# Designing a minibinder against a DUF3303 protein

Our target is a DUF3303 domain-containing protein. The site we are looking at combines a helix, neighbouring strands and loops, and offers both hydrophobic and charged side chains.

Here is the target: MLFIVNWTAQPEAERLAAERFLQTRGAPPDGIHLLGRWHAIGSIWGIAVCECDTIEPLARWAHEWADLFVFDIKPAITDEQVGKMLAEYAERQ

And here is our starting design, a minibinder of 84 residues: NSPADQDLQAKLFNLVMNVPDDEEKREEMLAKAGEMLKEHPDLSEESKQELISAHKVLLDMPKFKEKPELAEFLLKVIELVKAS

In silico complex, binder last:
């Protein structure tokens, strides 16, 4: 399962978020394969793409940071999967 | 976990993470969750326990602790999984 993870810092959390990131390197729990992570310049806002076989590690990762971050987490598909889905949709028209 | 079980897990997780503040929309989403589970009668016991465990972790998040109506929604989703 692929996920797009977006986070932003809560207003008062920026210093603590930086400190925790330096201490943990933002490492996800076991069971999450981080494919890429990008941090916005100028504010604590970012995106990651990750892969996992079960959702519990993703829930634990979100919970670990929920005191500091607000999340938007979406299941994702690849370009190949999008192409297949659109072809199937067109066949139903 | 089968690909079909993984797809259901991802969809239910997304549904819970995007729970709306509007009560009518929450009721629609709860009905949708029930339909998804009925369409997936072969959900393994392992996948059910993983869903339940993950959604219980979410109950401790500020979003669900601060808004009893959202916590109630999440608990109802957990009960639907248990009953499936």
């Amino acid at each position: 399962m692929l996920f797009i993870v977006n986070w932003t810092a809560q207003p008062e959390a920026e210093r603590l978020a930086a400190e925790r990131f330096l201490q943990t390197r933002g490492a996800p729990p076991d069971g999450i394969h981080l494919l890429g992570r990008w941090h916005a310049i100028g504010s604590i806002w970012g995106i990651a793409v990750c892969e996992c076989d079960t959702i519990e590690p993703l829930a634990r990762w979100a919970h670990e940071w929920a005191d500091l971050f607000v999340f938007d987490i979406k299941p994702a598909i690849t370009d190949e999967q999008v192409g297949k889905m659109l072809a199937e949709y067109a066949e139903r028209q | 976990n089968s690909p079909a079980d993984q797809d259901l897990q991802a969809k239910l997780f997304n549904l819970v993470m995007n729970v709306p503040d509007d009560e009518e929309k929450r009721e629609e989403m709860l009905a949708k969750a029930g339909e998804m589970l009925k369409e997936h009668p072969d959900l393994s016991e392992e996948s059910k326990q993983e869903l339940i465990s993950a959604h219980k972790v979410l109950l401790d998040m500020p979003k669900f602790k601060e808004k009893p109506e959202l916590a109630e929604f999440l608990l109802k989703v957990i009960e639907l999984v248990k009953a499936s």

The binder's helix 1 lies against the target's strands at M1, F3, I73 and P75, and reaches across to target I55, L58 and A59. Helix 3 and the residues just after it follow the target from T54 to A66.

Every structure and outcome here is computed rather than measured. Each trial edits the best design so far, which we call the reference, and is compared with it.

## Trial 1: E50D

We begin in helix 3 with E50D, which performs about level with the start in silico. The shorter acid keeps its contact with target T54, adds I55, and hydrogen-bonds to the backbone of I55 and E56. Helix 1, however, both gains and loses contacts, which may offset any benefit. The start remains our reference.

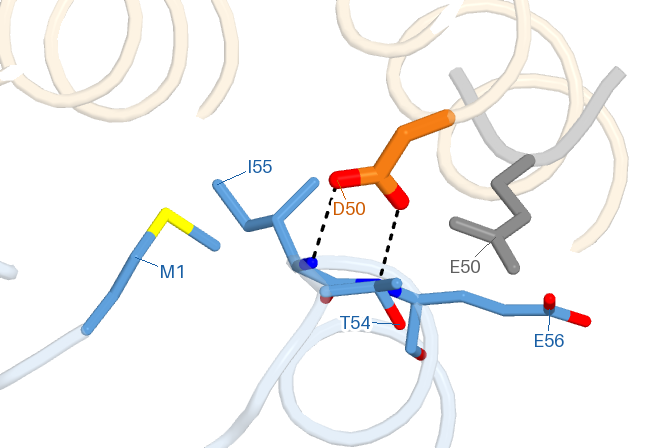
E50D near target T54, I55 and E56, with the old side chain gray, the new one orange and target residues blue. In every panel, a dashed line is a polar contact in that particular model; the text counts only contacts that most of the models share.

## Trial 2: Q9E, E50D

Now pair E50D with Q9E in helix 1, and the design outperforms the reference in silico. Binder D50 makes the same backbone hydrogen bonds, despite the like charge of target E56 nearby. Binder Q9 rested against target I55, whereas E9 only grazes I55 and M1. Comparison with trial 1 suggests that Q9E helps, at least alongside D50, though its contacts don't show why. We keep both edits.

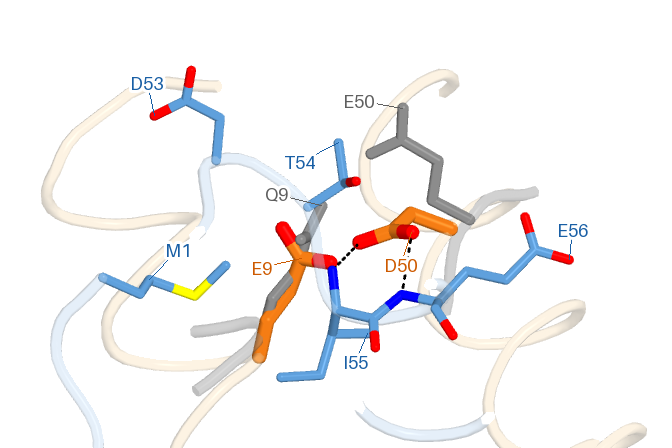
Q9E and E50D beside target M1, T54, I55 and E56.

## Trial 3: F13A, K56E

With F13A in helix 1 and K56E in helix 3, the design underperforms badly in silico, and no reliable pose emerges. Binder F13 sat among target I55, L58, A59 and I73, while binder K56 had no lasting contact. Losing the ring from that hydrophobic patch is the likelier cause, although the charge reversal could contribute.

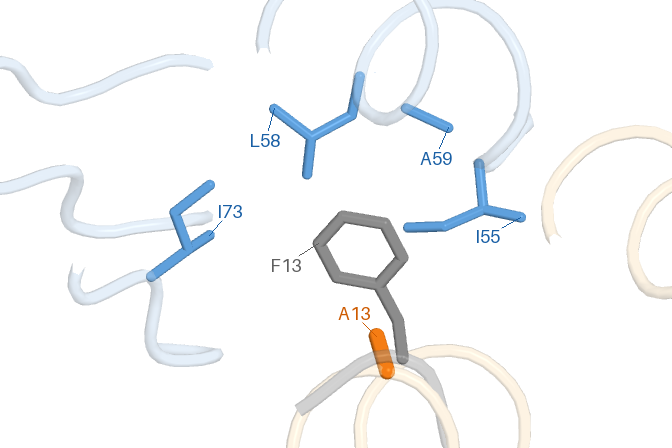
F13A overlaid on the earlier pose, with target I55, L58, A59 and I73.

## Trial 4: L58I

Next comes L58I in helix 3, which outperforms the reference in silico and is carried forward. Both side chains touch target A59, so the contacts don't explain the gain. Isoleucine branches closer to the backbone, and may simply fit better against that small methyl group.

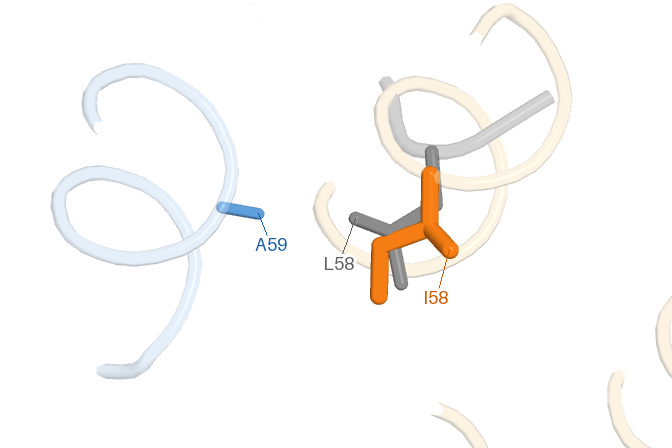
L58I against target A59.

## Trial 5: A54H

A54H, a turn earlier on that helix, underperforms by a wide margin in silico. The alanine lay against target I55 and E56, and with histidine the binder can no longer be placed with confidence. The helices probably approach too closely here to admit a ring.

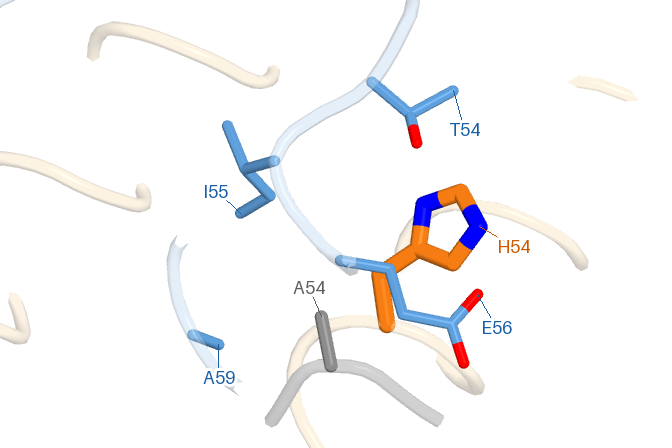
A54H among target T54, I55, E56 and A59.

## Trial 6: F13N, N14D

Back in helix 1, F13N and N14D together greatly underperform in silico, leaving the pose uncertain. A small polar amide replaces the ring on the hydrophobic patch, and a charge appears where binder N14 met target P75. Both would be costly to bury, so either could be responsible.

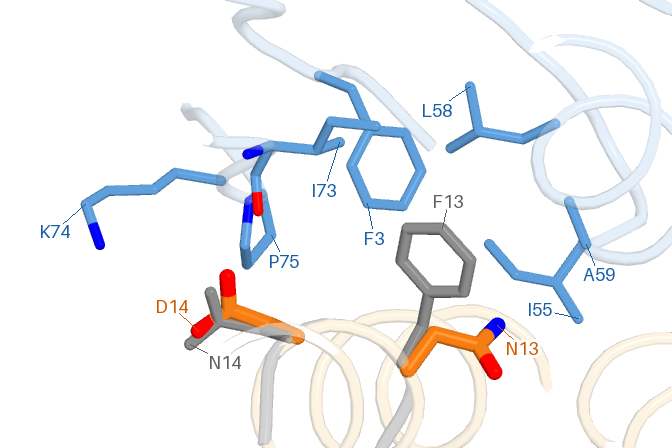
F13N and N14D on the earlier pose, near target I55, L58, I73 and P75.

## Trial 7: F13V, N18Y, D50W

Combine F13V, N18Y and D50W, and the design underperforms severely in silico, with no dependable pose. Valine has less reach than phenylalanine, and tyrosine adds bulk where binder N18 skimmed target D72, I73 and K74. Tryptophan cannot accept the backbone hydrogen bonds as aspartate does. We can't separate these effects.

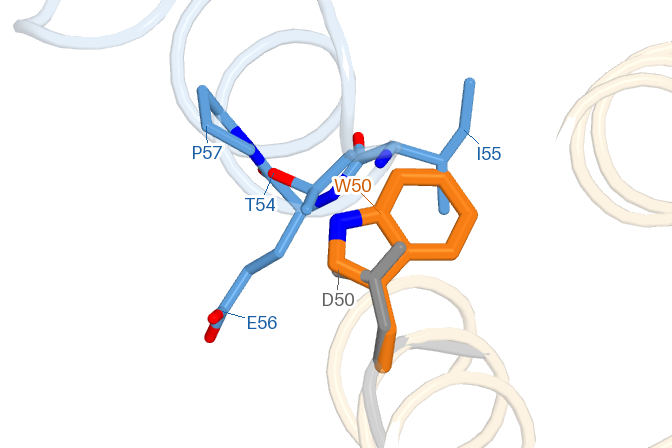
D50W placed on the earlier pose, beside target T54, I55, E56 and P57.

## Trial 8: V57F, F73W, L75K

Here V57F in helix 3 comes with F73W and L75K in helix 5. In silico the trio outperforms the reference, so all three stay. Binder V57 touched target A59, R60 and H63, and the larger ring also reaches E56. Elsewhere, binder F13 picks up target F3, and binder N18 hydrogen-bonds to target K74. Neither helix 5 position makes steady target contact before or after. That makes V57F the natural explanation, though this trial doesn't isolate it.

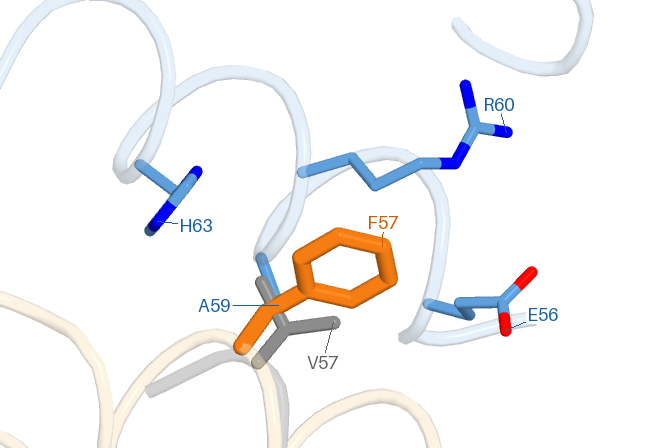
V57F against target E56, A59, R60 and H63.

## Trial 9: F13L, L15M, D60E

The set F13L, L15M and D60E strongly underperforms our new reference in silico, and its placement is unresolved. Leucine is hydrophobic but may not fill the ring's space among target F3, I55, L58 and I73. Lengthening binder D60 could also disturb its hydrogen bond to target H63. Binder L15 had no regular contact to lose.

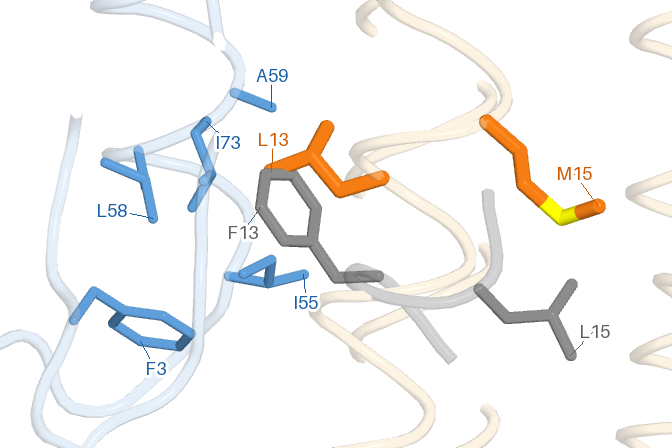
F13L and L15M with target F3, I55, L58, A59 and I73.

## Trial 10: F57S

What about F57S alone? It underperforms sharply in silico. The ring spanned target E56, A59, R60 and H63, and with serine no convincing pose remains. A small polar group presumably cannot cover that stretch of helix.

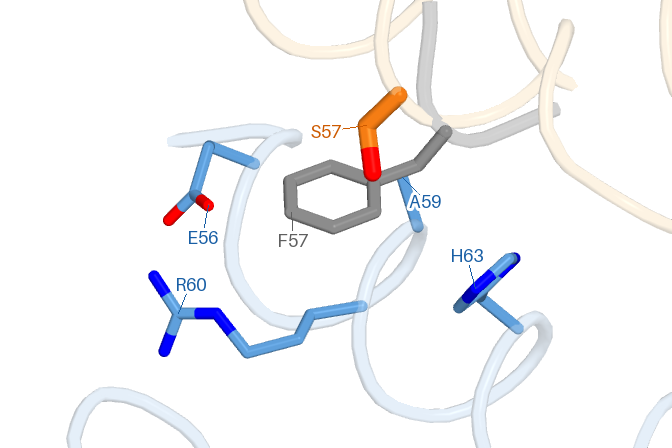
F57S facing target E56, A59, R60 and H63.

## Trial 11: M17S

In helix 1, M17S underperforms heavily in silico and leaves the binding mode unclear. The methionine only brushed target I73, so direct contacts hardly account for this. Perhaps it supports the binder's own fold or shelters the neighbouring hydrophobic patch.

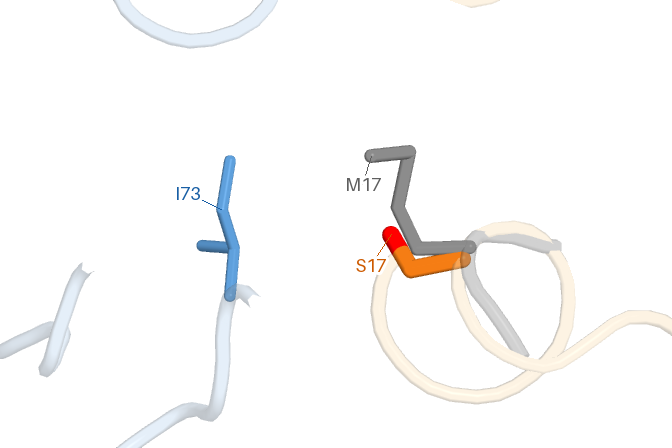
M17S superimposed on the earlier pose, near target I73.

## Trial 12: E9L, N14G, D50E

Taken together, E9L, N14G and D50E underperform by a long way in silico. Binder L9 gains packing against target I55, and a few other helix 1 contacts appear. But G14 loosens the contact with target P75, and E50 keeps the backbone hydrogen bond to target I55 while losing the one to E56. Binder S53 and A54 also stop packing against E56, and binder N18 trades target K74 for the backbone of I73. The losses apparently outweigh the new contacts, and glycine may weaken the helix too.

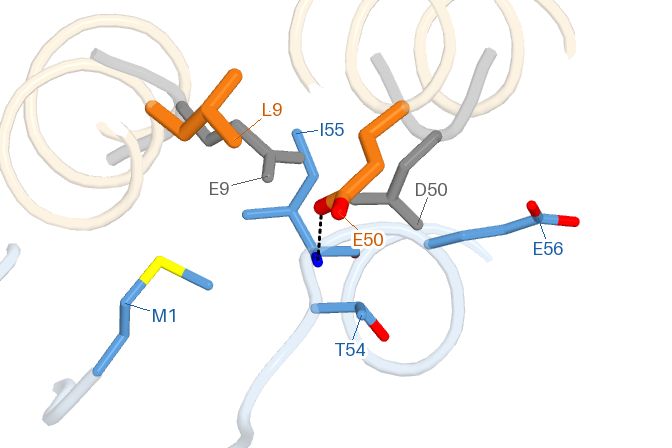
E9L and D50E near target M1, T54, I55 and E56.

## Trial 13: F57E

With F57E, we see the design greatly underperform in silico, lacking a trustworthy pose. Glutamate removes the aromatic surface and may be repelled by target E56. Since uncharged serine also fared poorly, lost packing is the simpler shared explanation.

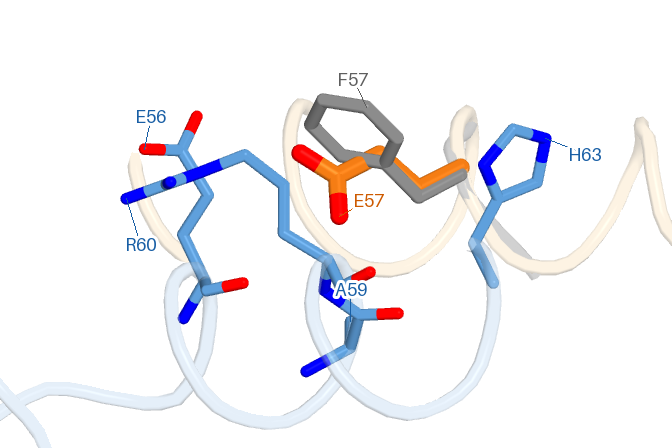
F57E on the earlier pose, facing target E56, A59, R60 and H63.

## Trial 14: A10R, F13P, A54V

A design carrying A10R, F13P and A54V underperforms drastically in silico, and its position on the target is uncertain. Arginine brings bulk and charge where alanine met target F3. Proline removes the ring and may kink helix 1, while valine may crowd target I55 and E56.

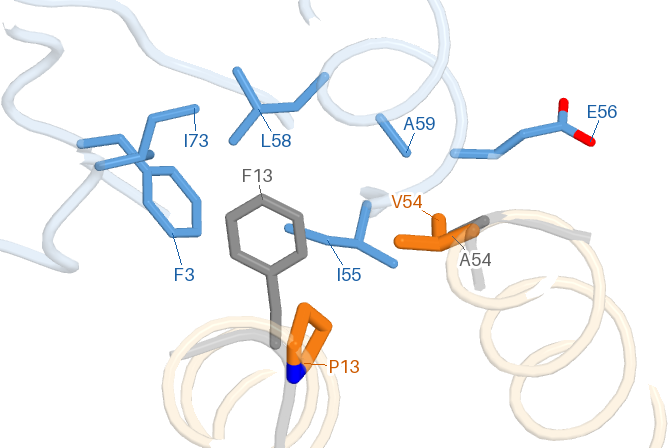
F13P and A54V overlaid on the earlier pose, with target F3, I55, E56 and I73.

## Trial 15: A10L, N18Q, D50S

Now take A10L, N18Q and D50S, which in silico underperform badly and give no clear pose. Leucine may be too large beside target F3, and glutamine may misplace the hydrogen bond to target K74. Serine, shorter than aspartate and uncharged, may miss the target backbone at I55 and E56.

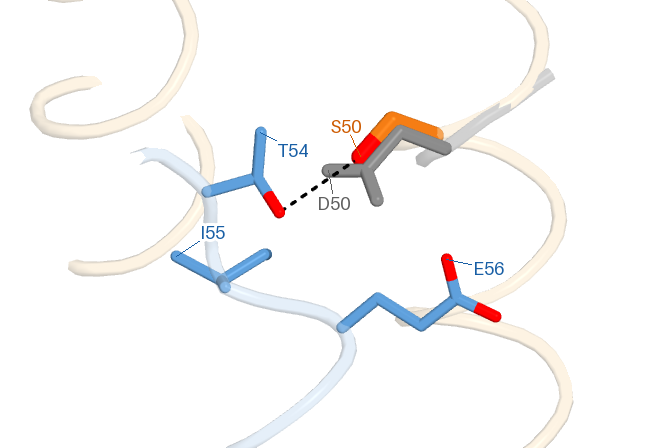
D50S beside target T54, I55 and E56.

## Trial 16: F57E, P62I

When F57E is joined by P62I in helix 4, the result underperforms severely in silico, without a reliable pose. Binder P62 rested on target A66. F57E alone already causes a large drop, so we learn only that isoleucine doesn't rescue it.

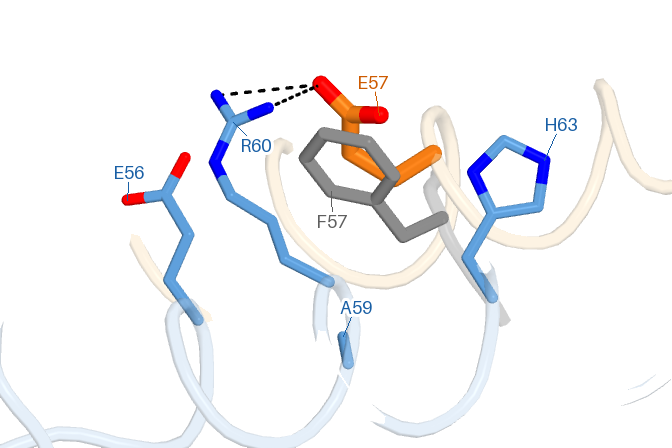
F57E alongside target E56, A59, R60 and H63.

## Trial 17: N14E, M17L, F57S

N14E, M17L and F57S make a design that strongly underperforms in silico and cannot be confidently positioned. Losing the ring along the target helix could be enough, as trial 10 suggests. That masks the effects of binder E14 and L17, whose predecessors lay by target P75 and I73.

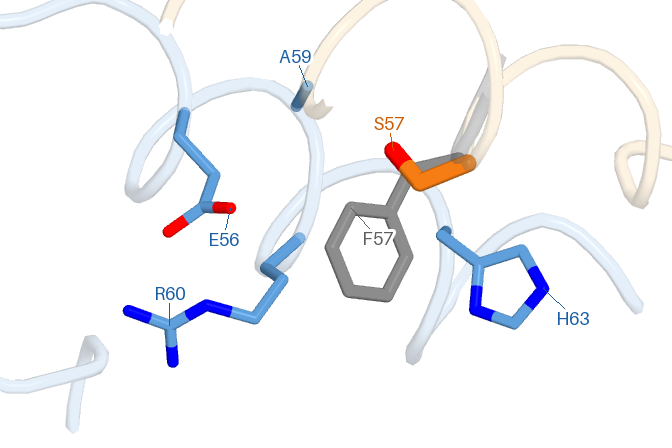
F57S placed on the earlier pose, with target E56, A59, R60 and H63.

## Trial 18: A10M, A54I

Two alanines change in A10M and A54I, and in silico the pair underperforms by a large margin. Binder A10 touched target F3, and A54 touched target I55 and E56. The pose is now doubtful, plausibly because larger side chains hold the helices away from the target.

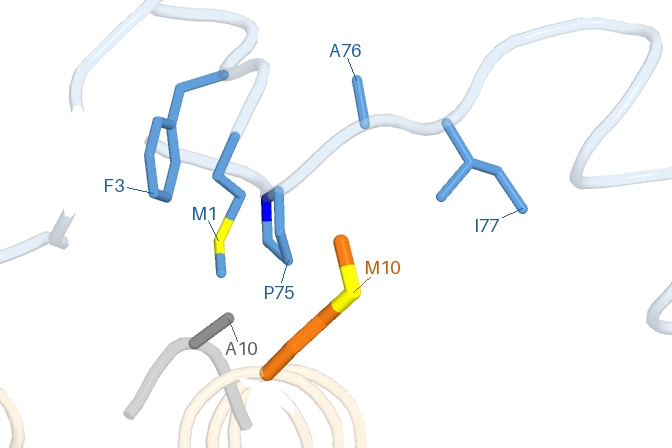
A10M near target M1, F3 and P75.

## Trial 19: S53H, P62W

S53H with P62W underperforms heavily in silico, yielding no settled pose. Binder S53 both packed against and hydrogen-bonded to target E56, a geometry histidine may not match. Tryptophan may likewise overfill proline's place by target A66. Either edit could be the cause.

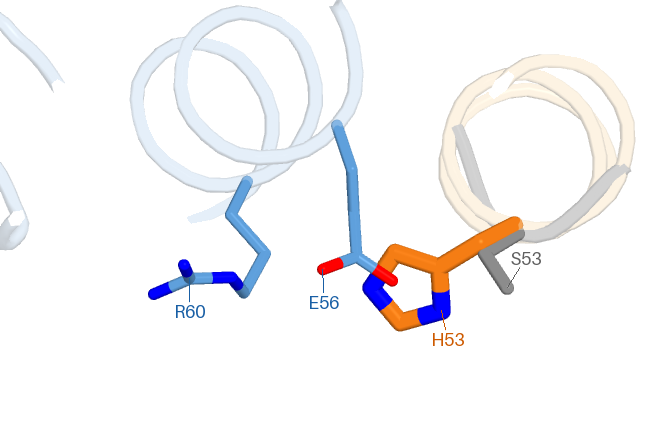
S53H on the earlier pose, beside target E56 and R60.

## What this target wants

The best design comes from trial 8. It carries Q9E, E50D, V57F, L58I, F73W and L75K, and far outperforms the start in silico, with a confidently predicted interface.

Here is its sequence: NSPADQDLEAKLFNLVMNVPDDEEKREEMLAKAGEMLKEHPDLSEESKQDLISAHKFILDMPKFKEKPELAEWLKKVIELVKAS

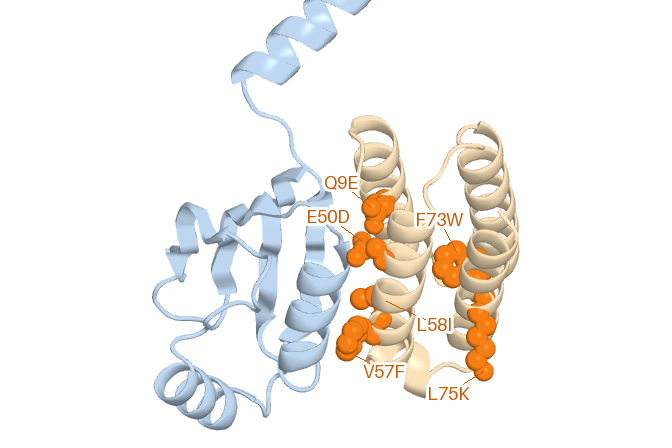
The final complex, with the target pale blue, the binder pale orange and side chains that differ from the start as orange spheres.

So, the predictions favor two aromatic anchors on the binder. F13 covers target F3, I55, L58 and I73, while F57 lies along target E56, A59, R60 and H63. The evidence is cleaner for F57, because F13 only ever changes alongside other residues.

Around these anchors, they favor a small alanine at binder position 54 and, less certainly, at 10, with isoleucine over leucine at 58 and methionine over serine at 17. Binder N14 meets target P75, and binder M61 and P62 cover target A66.

For polar contacts, they favor binder D50 against the target backbone at I55 and E56, in combination with binder E9. Binder N18, S53 and D60 add modelled hydrogen bonds to target K74, E56 and H63, respectively.

What should we avoid? The predictions argue against small polar or acidic residues at binder position 57, bulk at 54, and probably any loss of the ring at 13. They also caution against treating a residue as dispensable just because it makes little contact with the target.